The target was a peptidase S59 domain-containing protein from Polarella glacialis, possibly a single domain of it. Its binding site combined a helix bearing charged and hydrophobic side chains with neighboring strands and loops.

Target sequence: MSPALPAPDLGGLSVEPSLWEMGEAELSCVVGLRIGKAGIGHVTFNSETDCRGLLPRLHEILSVEQGEIVVYPDPAMKPEVGQELNKPASVVLYGCMPKSQSRLTDSRACDRYKQRVAQMTEEKGAVFEDYSCEDGTWKFRVHHF

Starting binder, an 84-residue minibinder: DEFEDLYLRLQVAIFTIPSFDGGPPNIDFKEFRKIKRKFLRIIDKAKSKEELKKLYKEFKKELKRLDGDFDMFEYLDSILIGDQ

Computed backbone of the complex, before any changes:
């Protein structure tokens, strides 16, 4: 077993795989890149992603906060569709529910809320995957950012 | 319950705004986040349709003070006006 290099300070972001242990060739074609914060959410890029130079810029490219993941908050930094992180991705966000959980106390209220989350997800151009009223876990896919 | 349904429709529409609205809002992202979170917190305590409408009007006013163009007002307005 090879000793692992220490993870860089990413301001609380988790990154898999450990990009800091990769050479340029590996970084040019990373499969299954996942970035997030524990208990808050993550974004996963299942296809090959060019991650060269990504780590130093990550704090400018990705914002992970309760109830939201924003990729390219500065549109001047957003590349053409299909490039870098502006490509298909799967998103999971935890704890996405009304502040008062009593608003979702019966199964009919939960079903209507889930249906509305699905509707709004699709109307915003994403693909709805799942929503759980029990813990507010919201899953969807985006075609790009 | 008509009020609860209206609340949840408005809450979901605002909660889901970031990151895939056909591009980021053309306003200061950090200021937008503050205004959005304040609004979501405040409407949780609302008890009537009229109260929601008042709170929504303040939300619009706060967003319009930001330099930029928030593109969901027409949709959000339709939730509160066209719900009958």
């Amino acid at each position: 077993m090879s000793p692992a290099l220490p993870a860089p300070d990413l301001g609380g972001l988790s990154v898999e795989p450990s990009l800091w242990e990769m050479g340029e060739a590996e970084l040019s074609c990373v499969v299954g890149l996942r970035i997030g914060k524990a208990g808050i959410g993550h974004v996963t890029f299942n296809s090959e992603t060019d991650c060269r130079g990504l780590l130093p810029r990550l704090h400018e490219i990705l914002s992970v906060e309760q109830g939201e993941i924003v990729v390219y908050p500065d549109p001047a930094m957003k590349p053409e569709v299909g490039q870098e992180l502006n490509k298909p991705a799967s998103v999971v966000l935890y704890g996405c529910m009304p502040k008062s959980q009593s608003r979702l106390t019966d199964s009919r209220a939960c079903d209507r809320y889930k249906q509305r989350v699905a509707q709004m997800t699709e109307e915003k151009g994403a693909v709805f995957e799942d929503y759980s009223c029990e813990d507010g876990t919201w899953k969807f896919r985006v075609h790009h950012f | 319950d008509e009020f609860e349904d209206l609340y949840l429709r408005l809450q979901v529409a605002i909660f889901t705004i970031p990151s895939f609205d056909g591009g980021p809002p053309n306003i200061d992202f950090k200021e937008f986040r503050k205004i959005k979170r304040k609004f979501l917190r405040i409407i949780d305590k609302a008890k009537s349709k009229e109260e929601l409408k008042k709170l929504y009007k303040e939300f619009k006013k706060e967003l319009k003070r930001l330099d930029g163009d928030f593109d969901m007002f027409e949709y959000l307005d339709s939730i509160l006006i066209g719900d009958q």

Every structure and change in binding described here was predicted by computation, and none was measured. Each step edited the parent sequence, meaning the best binder so far, and was compared with it. Edits were carried forward only where stated.

## Step 1: positions 12 and 17

V to I at position 12, with I to A at position 17, ranked worse than the parent sequence. In the binder's first helix, V12 had packed against target Y113, R116, V117 and M120; the longer isoleucine lost M120, suggesting a poorer fit. Loop position 17 only grazed target K124 in either form.

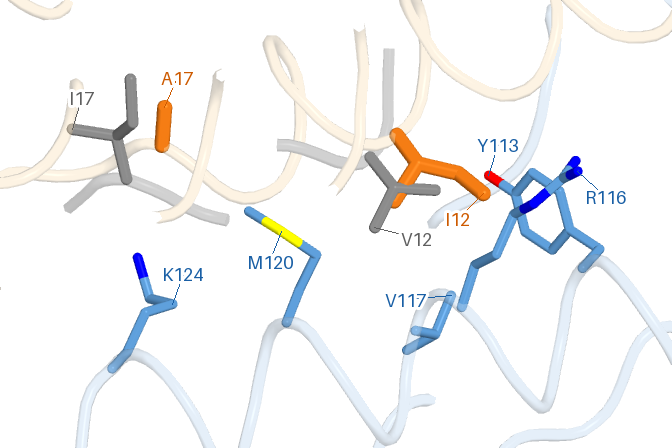
V to I at position 12 and I to A at position 17 near target Y113, M120 and K124, with old side chains gray, new ones orange and target residues blue. These views use one predicted model apiece and draw its polar contacts as dashes; the discussion ignores those that don't recur across predictions.

## Step 2: position 7

Y to D at position 7 scored far below the parent sequence. The tyrosine, in the first helix, had rested against target R103, and without it no reliable complex was predicted. Although aspartate can pair with arginine, this position apparently needed the ring's broad packing surface.

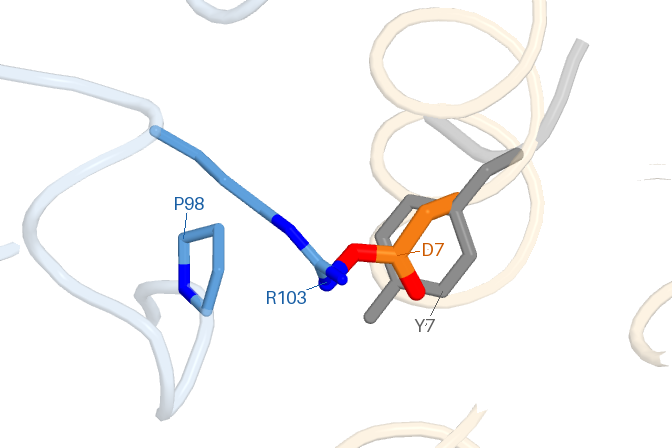
Y to D at position 7, beside target P98 and R103.

## Step 3: positions 8 and 21

Combining L to K at position 8 with D to G at position 21 was computed to be strongly unfavorable. The binder's placement became uncertain. Its helical L8 had packed on target Y113, while loop residue D21 had no stable partner. Lysine may have been repelled by nearby target R112 and R116, though glycine could also have loosened the loop.

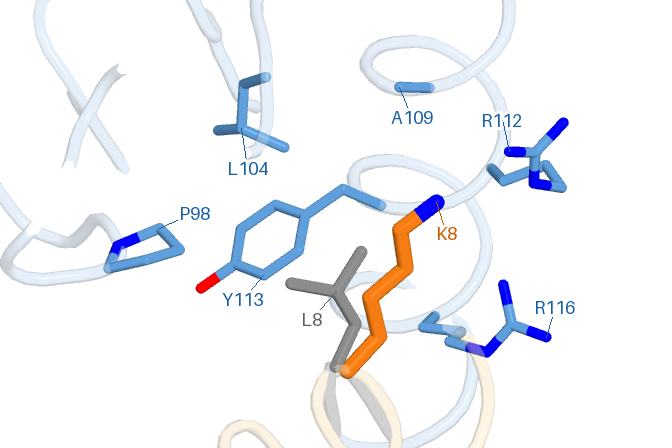
L to K at position 8, overlaid on the parent's pose near target R112, Y113 and R116.

## Step 4: position 19

S to N at position 19 left the ranking essentially unchanged. The loop serine had brushed target I69 and V70, and the larger asparagine packed on V70. That added contact brought no evident benefit.

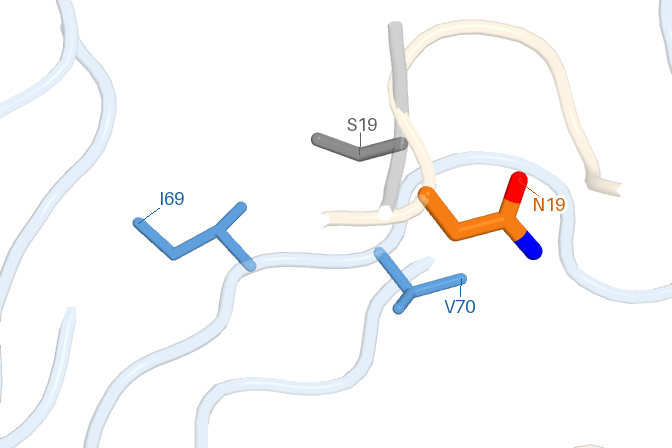
S to N at position 19, beside target I69 and V70.

## Step 5: positions 13 and 46

A variant with A to R at position 13 and A to T at position 46 ranked far worse. It yielded no dependable binding mode. Binder A13, in the first helix, had sat against target M120, where a long, charged arginine may have been hard to accommodate. Loop residue A46 had hardly reached target R103, but its edit could have contributed.

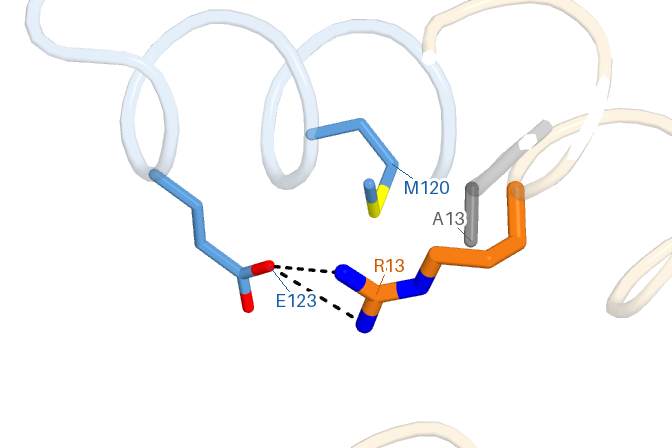
A to R at position 13, near target M120 and E123.

## Step 6: position 45

K to E at position 45 scored about level with the parent sequence. Neither side chain made lasting contact with the target from this spot in the second helix, which probably explains why reversing the charge mattered so little.

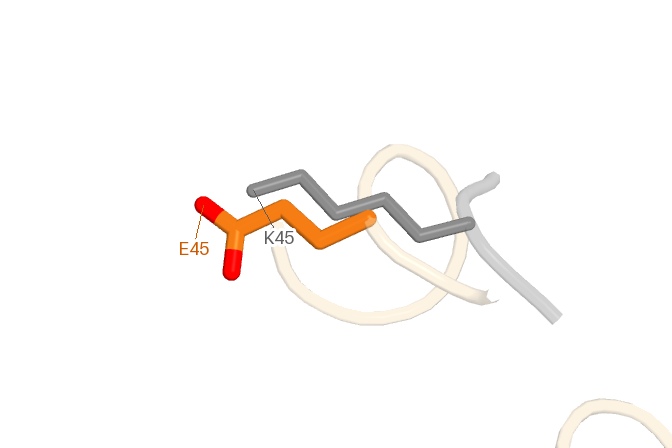
K to E at position 45, with no target residue close enough to show.

## Step 7: positions 16 and 33

Together, T to M at position 16 and R to N at position 33 were computed to be very unfavorable. No trustworthy pose emerged. Binder T16 had nestled against target M120, K124 and W138, while R33, in the second helix, had hydrogen-bonded to target S63 and formed a salt bridge with E68. Methionine may have crowded the first site, and asparagine lacked the charge and reach for the second.

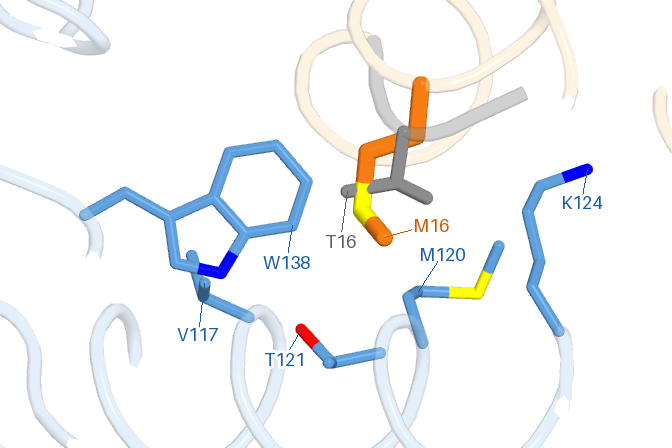
T to M at position 16, among target M120, K124 and W138.

## Step 8: positions 4 and 37

E to Y at position 4, paired with R to H at position 37, scored below the parent sequence. Tyrosine packed on target Q101 but gave up glutamate's salt bridge to target R103. In the second helix, the shorter histidine lost arginine's hydrogen bond to the backbone of target Q66. That bond also vanished in step 6 at no evident cost, so it seemed an incomplete explanation.

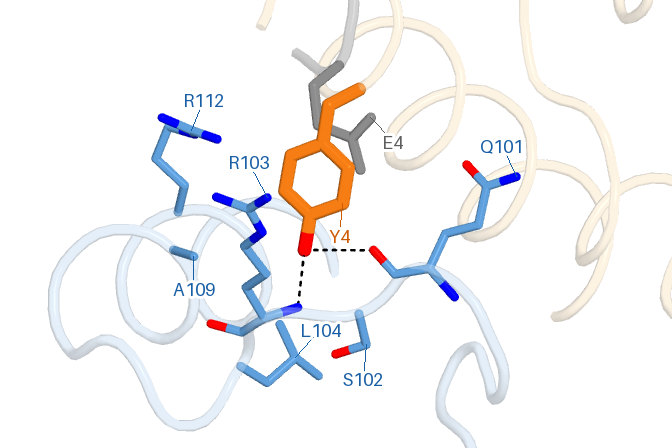
E to Y at position 4, near target Q101 and R103.

## Step 9: positions 3 and 5

With F to L at position 3 and D to W at position 5, the binder ranked far worse. Its position on the target was unresolved. Near the start of the first helix, F3 had scarcely met target R103, whereas D5 had formed a salt bridge with target R116. Tryptophan replaced that charge with bulk, though losing F3 might also have disturbed the binder's fold.

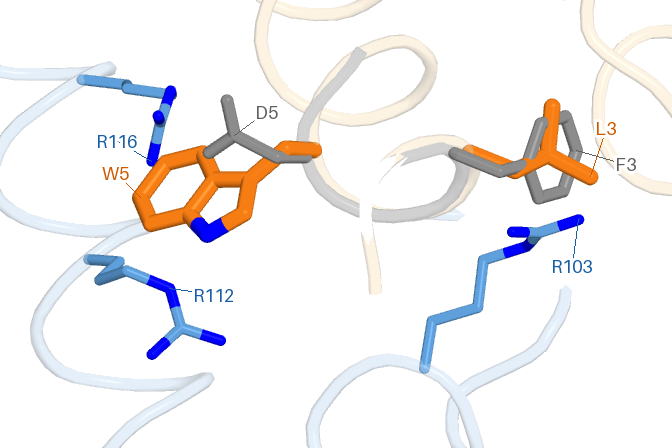
D to W at position 5 and F to L at position 3, overlaid on the parent's pose near target R103, R112 and R116.

## Step 10: positions 5 and 12

D to A at position 5 plus V to F at position 12 scored far below the parent sequence. No convincing complex formed in the model. Alanine could not maintain the salt bridge to target R116, and phenylalanine was plausibly too large for valine's place between target Y113, V117 and M120.

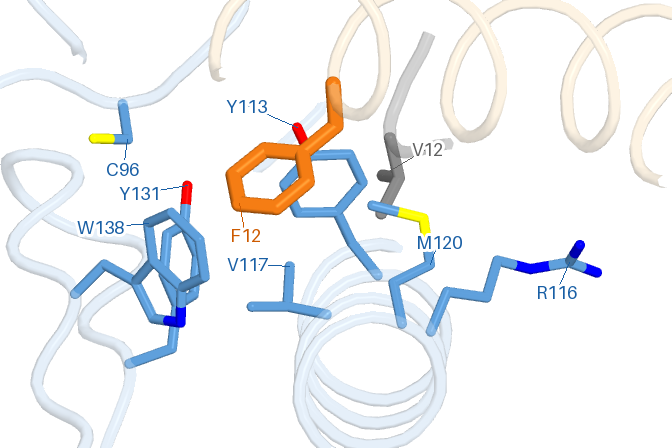
V to F at position 12, among target Y113, R116, V117 and M120.

## Step 11: positions 5 and 72

D to N at position 5, alongside M to R at position 72, was computed to be roughly neutral. Asparagine replaced the salt bridge to target R116 with a hydrogen bond, while position 72, in the fourth helix, had no consistent contact before or after. A polar partner for R116 therefore seemed sufficient, even without a charge.

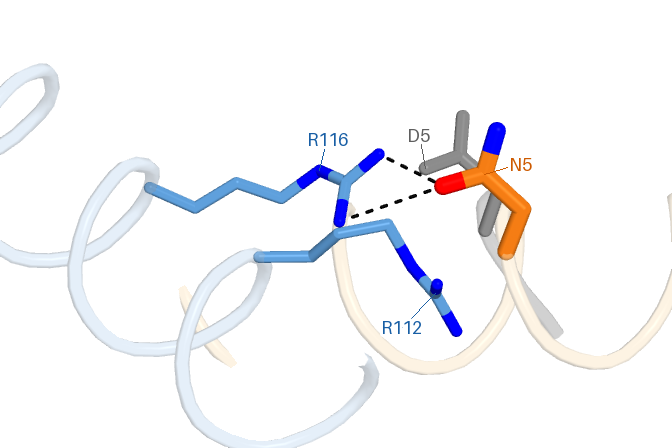
D to N at position 5, near target R112 and R116.

## Step 12: position 20

F to L at position 20 ranked better, and the variant became the parent sequence. The loop phenylalanine had touched target K124, A126, W138, F140 and V142. Leucine kept K124, W138 and F140 but exchanged the others for M120 and T121. The smaller, branched side chain probably fitted more snugly where the target's helix met its strands.

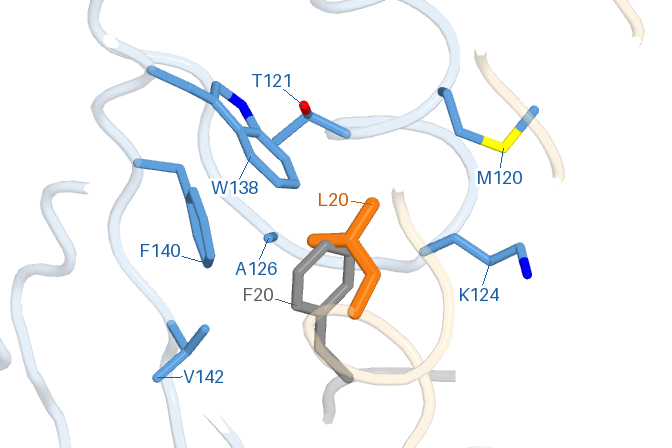
F to L at position 20, among target M120, T121, K124, W138 and F140.

## Step 13: positions 12 and 75

V to A at position 12 with Y to K at position 75 was computed to be strongly unfavorable. Of valine's target partners, alanine retained only Y113. In the fourth helix, lysine traded tyrosine's packing on target M120 and hydrogen bond to E123 for a salt bridge with E123. Both edits stripped packing from M120, and the new charge pair apparently could not compensate.

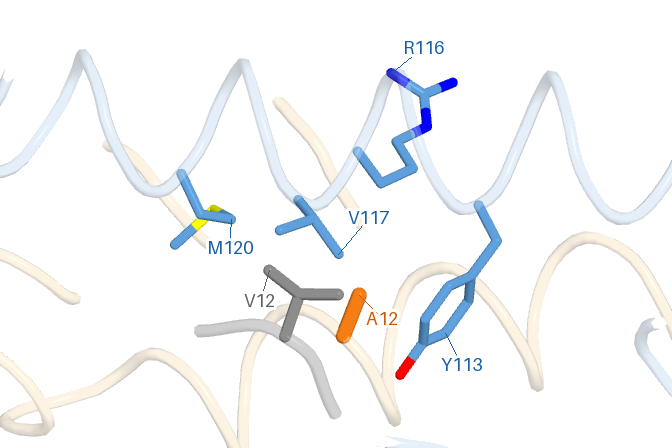
V to A at position 12, facing target Y113, R116, V117 and M120.

## Step 14: positions 8 and 12

L to D at position 8, combined with V to A at position 12, ranked far worse. Leucine had packed on target R112 and Y113; aspartate instead made salt bridges with R103 and R112. Alanine again lost target R116, V117 and M120. That recurring loss pointed toward position 12, although alanine was never tested alone.

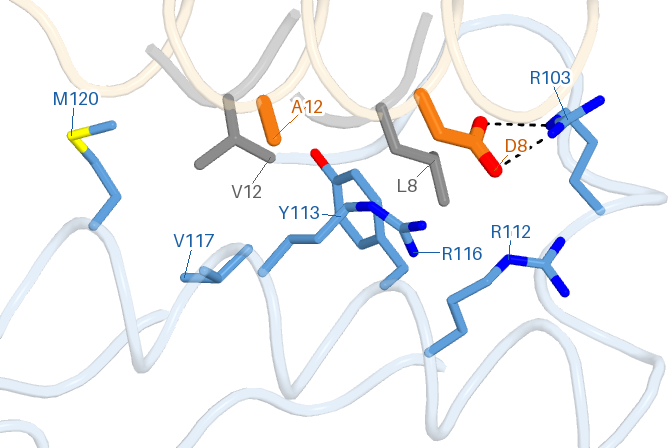
V to A at position 12 and L to D at position 8, near target R103, R112, Y113 and M120.

## Step 15: positions 18 and 46

The edits P to S at position 18 and A to L at position 46 scored below the parent sequence. Both lay in loops. Proline had packed on target E68 and V70, whereas serine only skimmed E68, and position 46 lost its backbone hydrogen bond to target R103. The binder also shifted on the target, making the cause hard to localize.

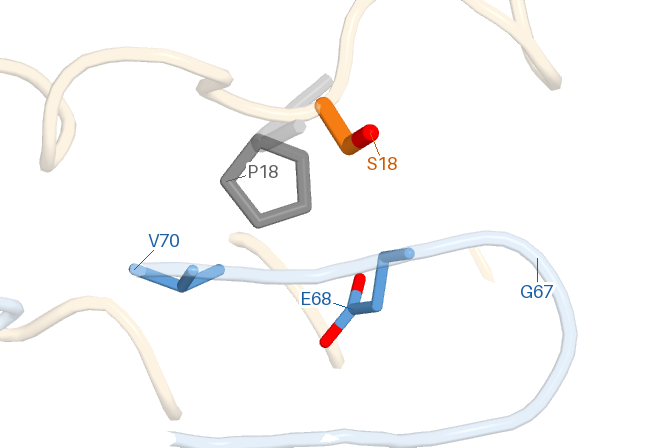
P to S at position 18, near target G67, E68 and V70.

## Step 16: position 26

N to K at position 26 was computed to be highly unfavorable. No pose could be assigned with confidence, although this loop asparagine had no regular target partner. The contacts did not explain the result; an effect on loop shape was one possibility.

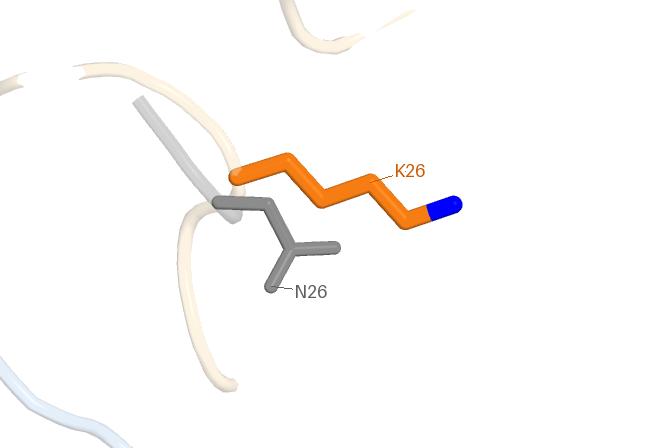
N to K at position 26, overlaid on the parent's pose with no target residue close enough to show.

## Step 17: positions 8 and 44

L to D at position 8, this time with D to E at position 44, scored above the parent sequence, and both edits were carried forward. Aspartate formed a salt bridge with target R112 while preserving packing on Y113, a plausible match for this arginine-rich surface. In the second helix, glutamate kept the contacts with target P98, K99 and S100 but lost a backbone hydrogen bond to R103. Neither edit could be credited alone, but the result strengthened the case against alanine in step 14.

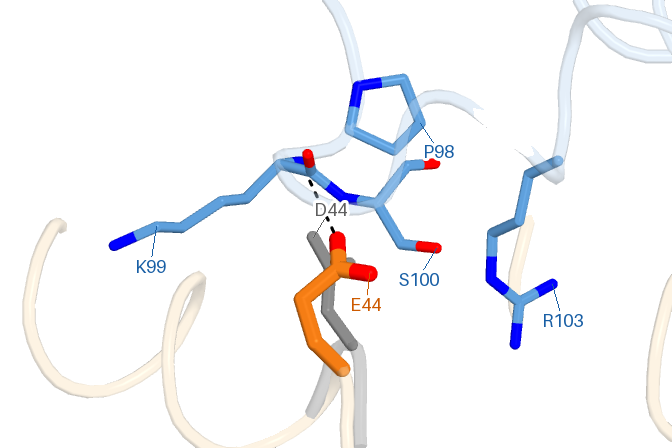
D to E at position 44, beside target P98, K99, S100 and R103.

## Step 18: positions 15 and 16

F to W at position 15 together with T to E at position 16 ranked far worse. The model could not place the binder reliably. At the end of the first helix, F15 had packed on target C96, V117 and W138, and T16 on M120 and W138. Extra bulk, a charge against this hydrophobic patch, or both probably disrupted the fit.

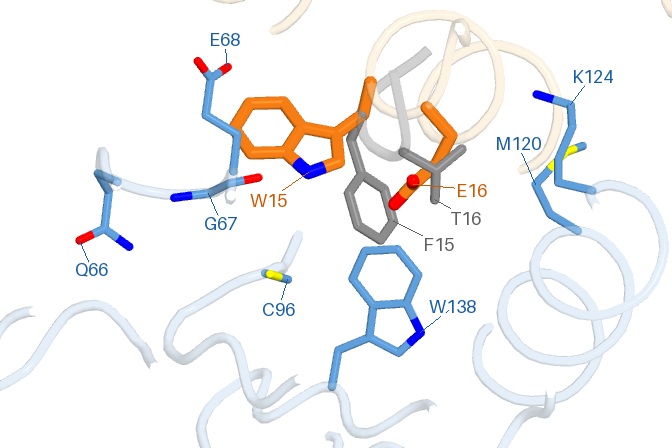
F to W at position 15 and T to E at position 16, overlaid on the parent's pose near target C96, M120 and W138.

## Step 19: positions 18 and 44

P to G at position 18, with E to D at position 44, was computed to be favorable, and both edits were kept. Glycine gave up proline's packing on target E68 and V70, only grazing I69 and V70, but its flexibility may have helped the loop settle. Returning to aspartate restored the backbone hydrogen bond to target R103, while contacts with P98 and the K99 backbone were lost. The two contributions could not be separated.

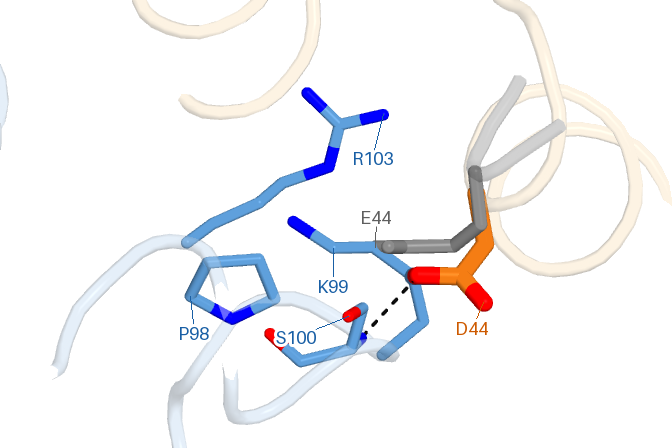
E to D at position 44, beside target P98, K99, S100 and R103.

## The resulting design

The design from step 19 was the overall best. It ranked far better than the start, with a confidently predicted interface, and differed by L to D at position 8, P to G at position 18 and F to L at position 20.

Final sequence: DEFEDLYDRLQVAIFTIGSLDGGPPNIDFKEFRKIKRKFLRIIDKAKSKEELKKLYKEFKKELKRLDGDFDMFEYLDSILIGDQ

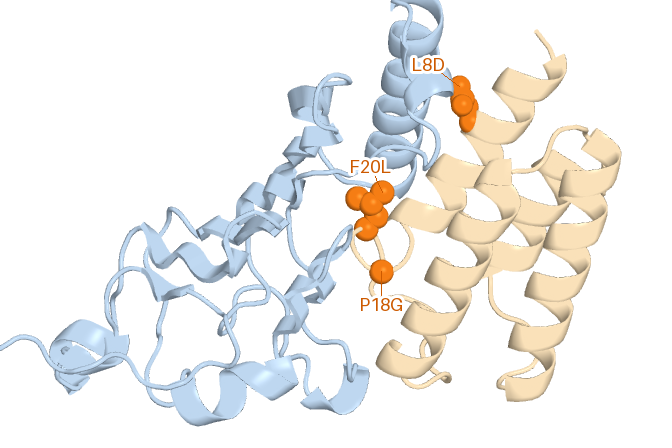
The whole final complex, with the target pale blue, the binder pale orange and side chains that differ from the start as orange spheres.

The predictions favored a closely fitted, largely hydrophobic center: binder V12 against target Y113, V117 and M120, F15 and T16 against W138, and L20 between M120, W138 and F140. Small A13 and aromatic Y7 and Y75 also appeared worth preserving.

Around that center, they favored complementary polar groups. Binder E4, D5 and D8 paired with target R103, R116 and R112, respectively, though asparagine also served at position 5. Binder R33 and K36 met target E68, and D44 held the loop around target S100. In the binder's own loop, beside G18, S19 hydrogen-bonded to the backbone of target I69 and D21 paired with target K124.

The predictions argued against resizing position 12, adding bulk or charge at positions 13, 15 and 16, and placing lysine at position 8, although those lessons came from paired edits. The clearest warnings, from single edits, were against aspartate at position 7 and lysine at position 26.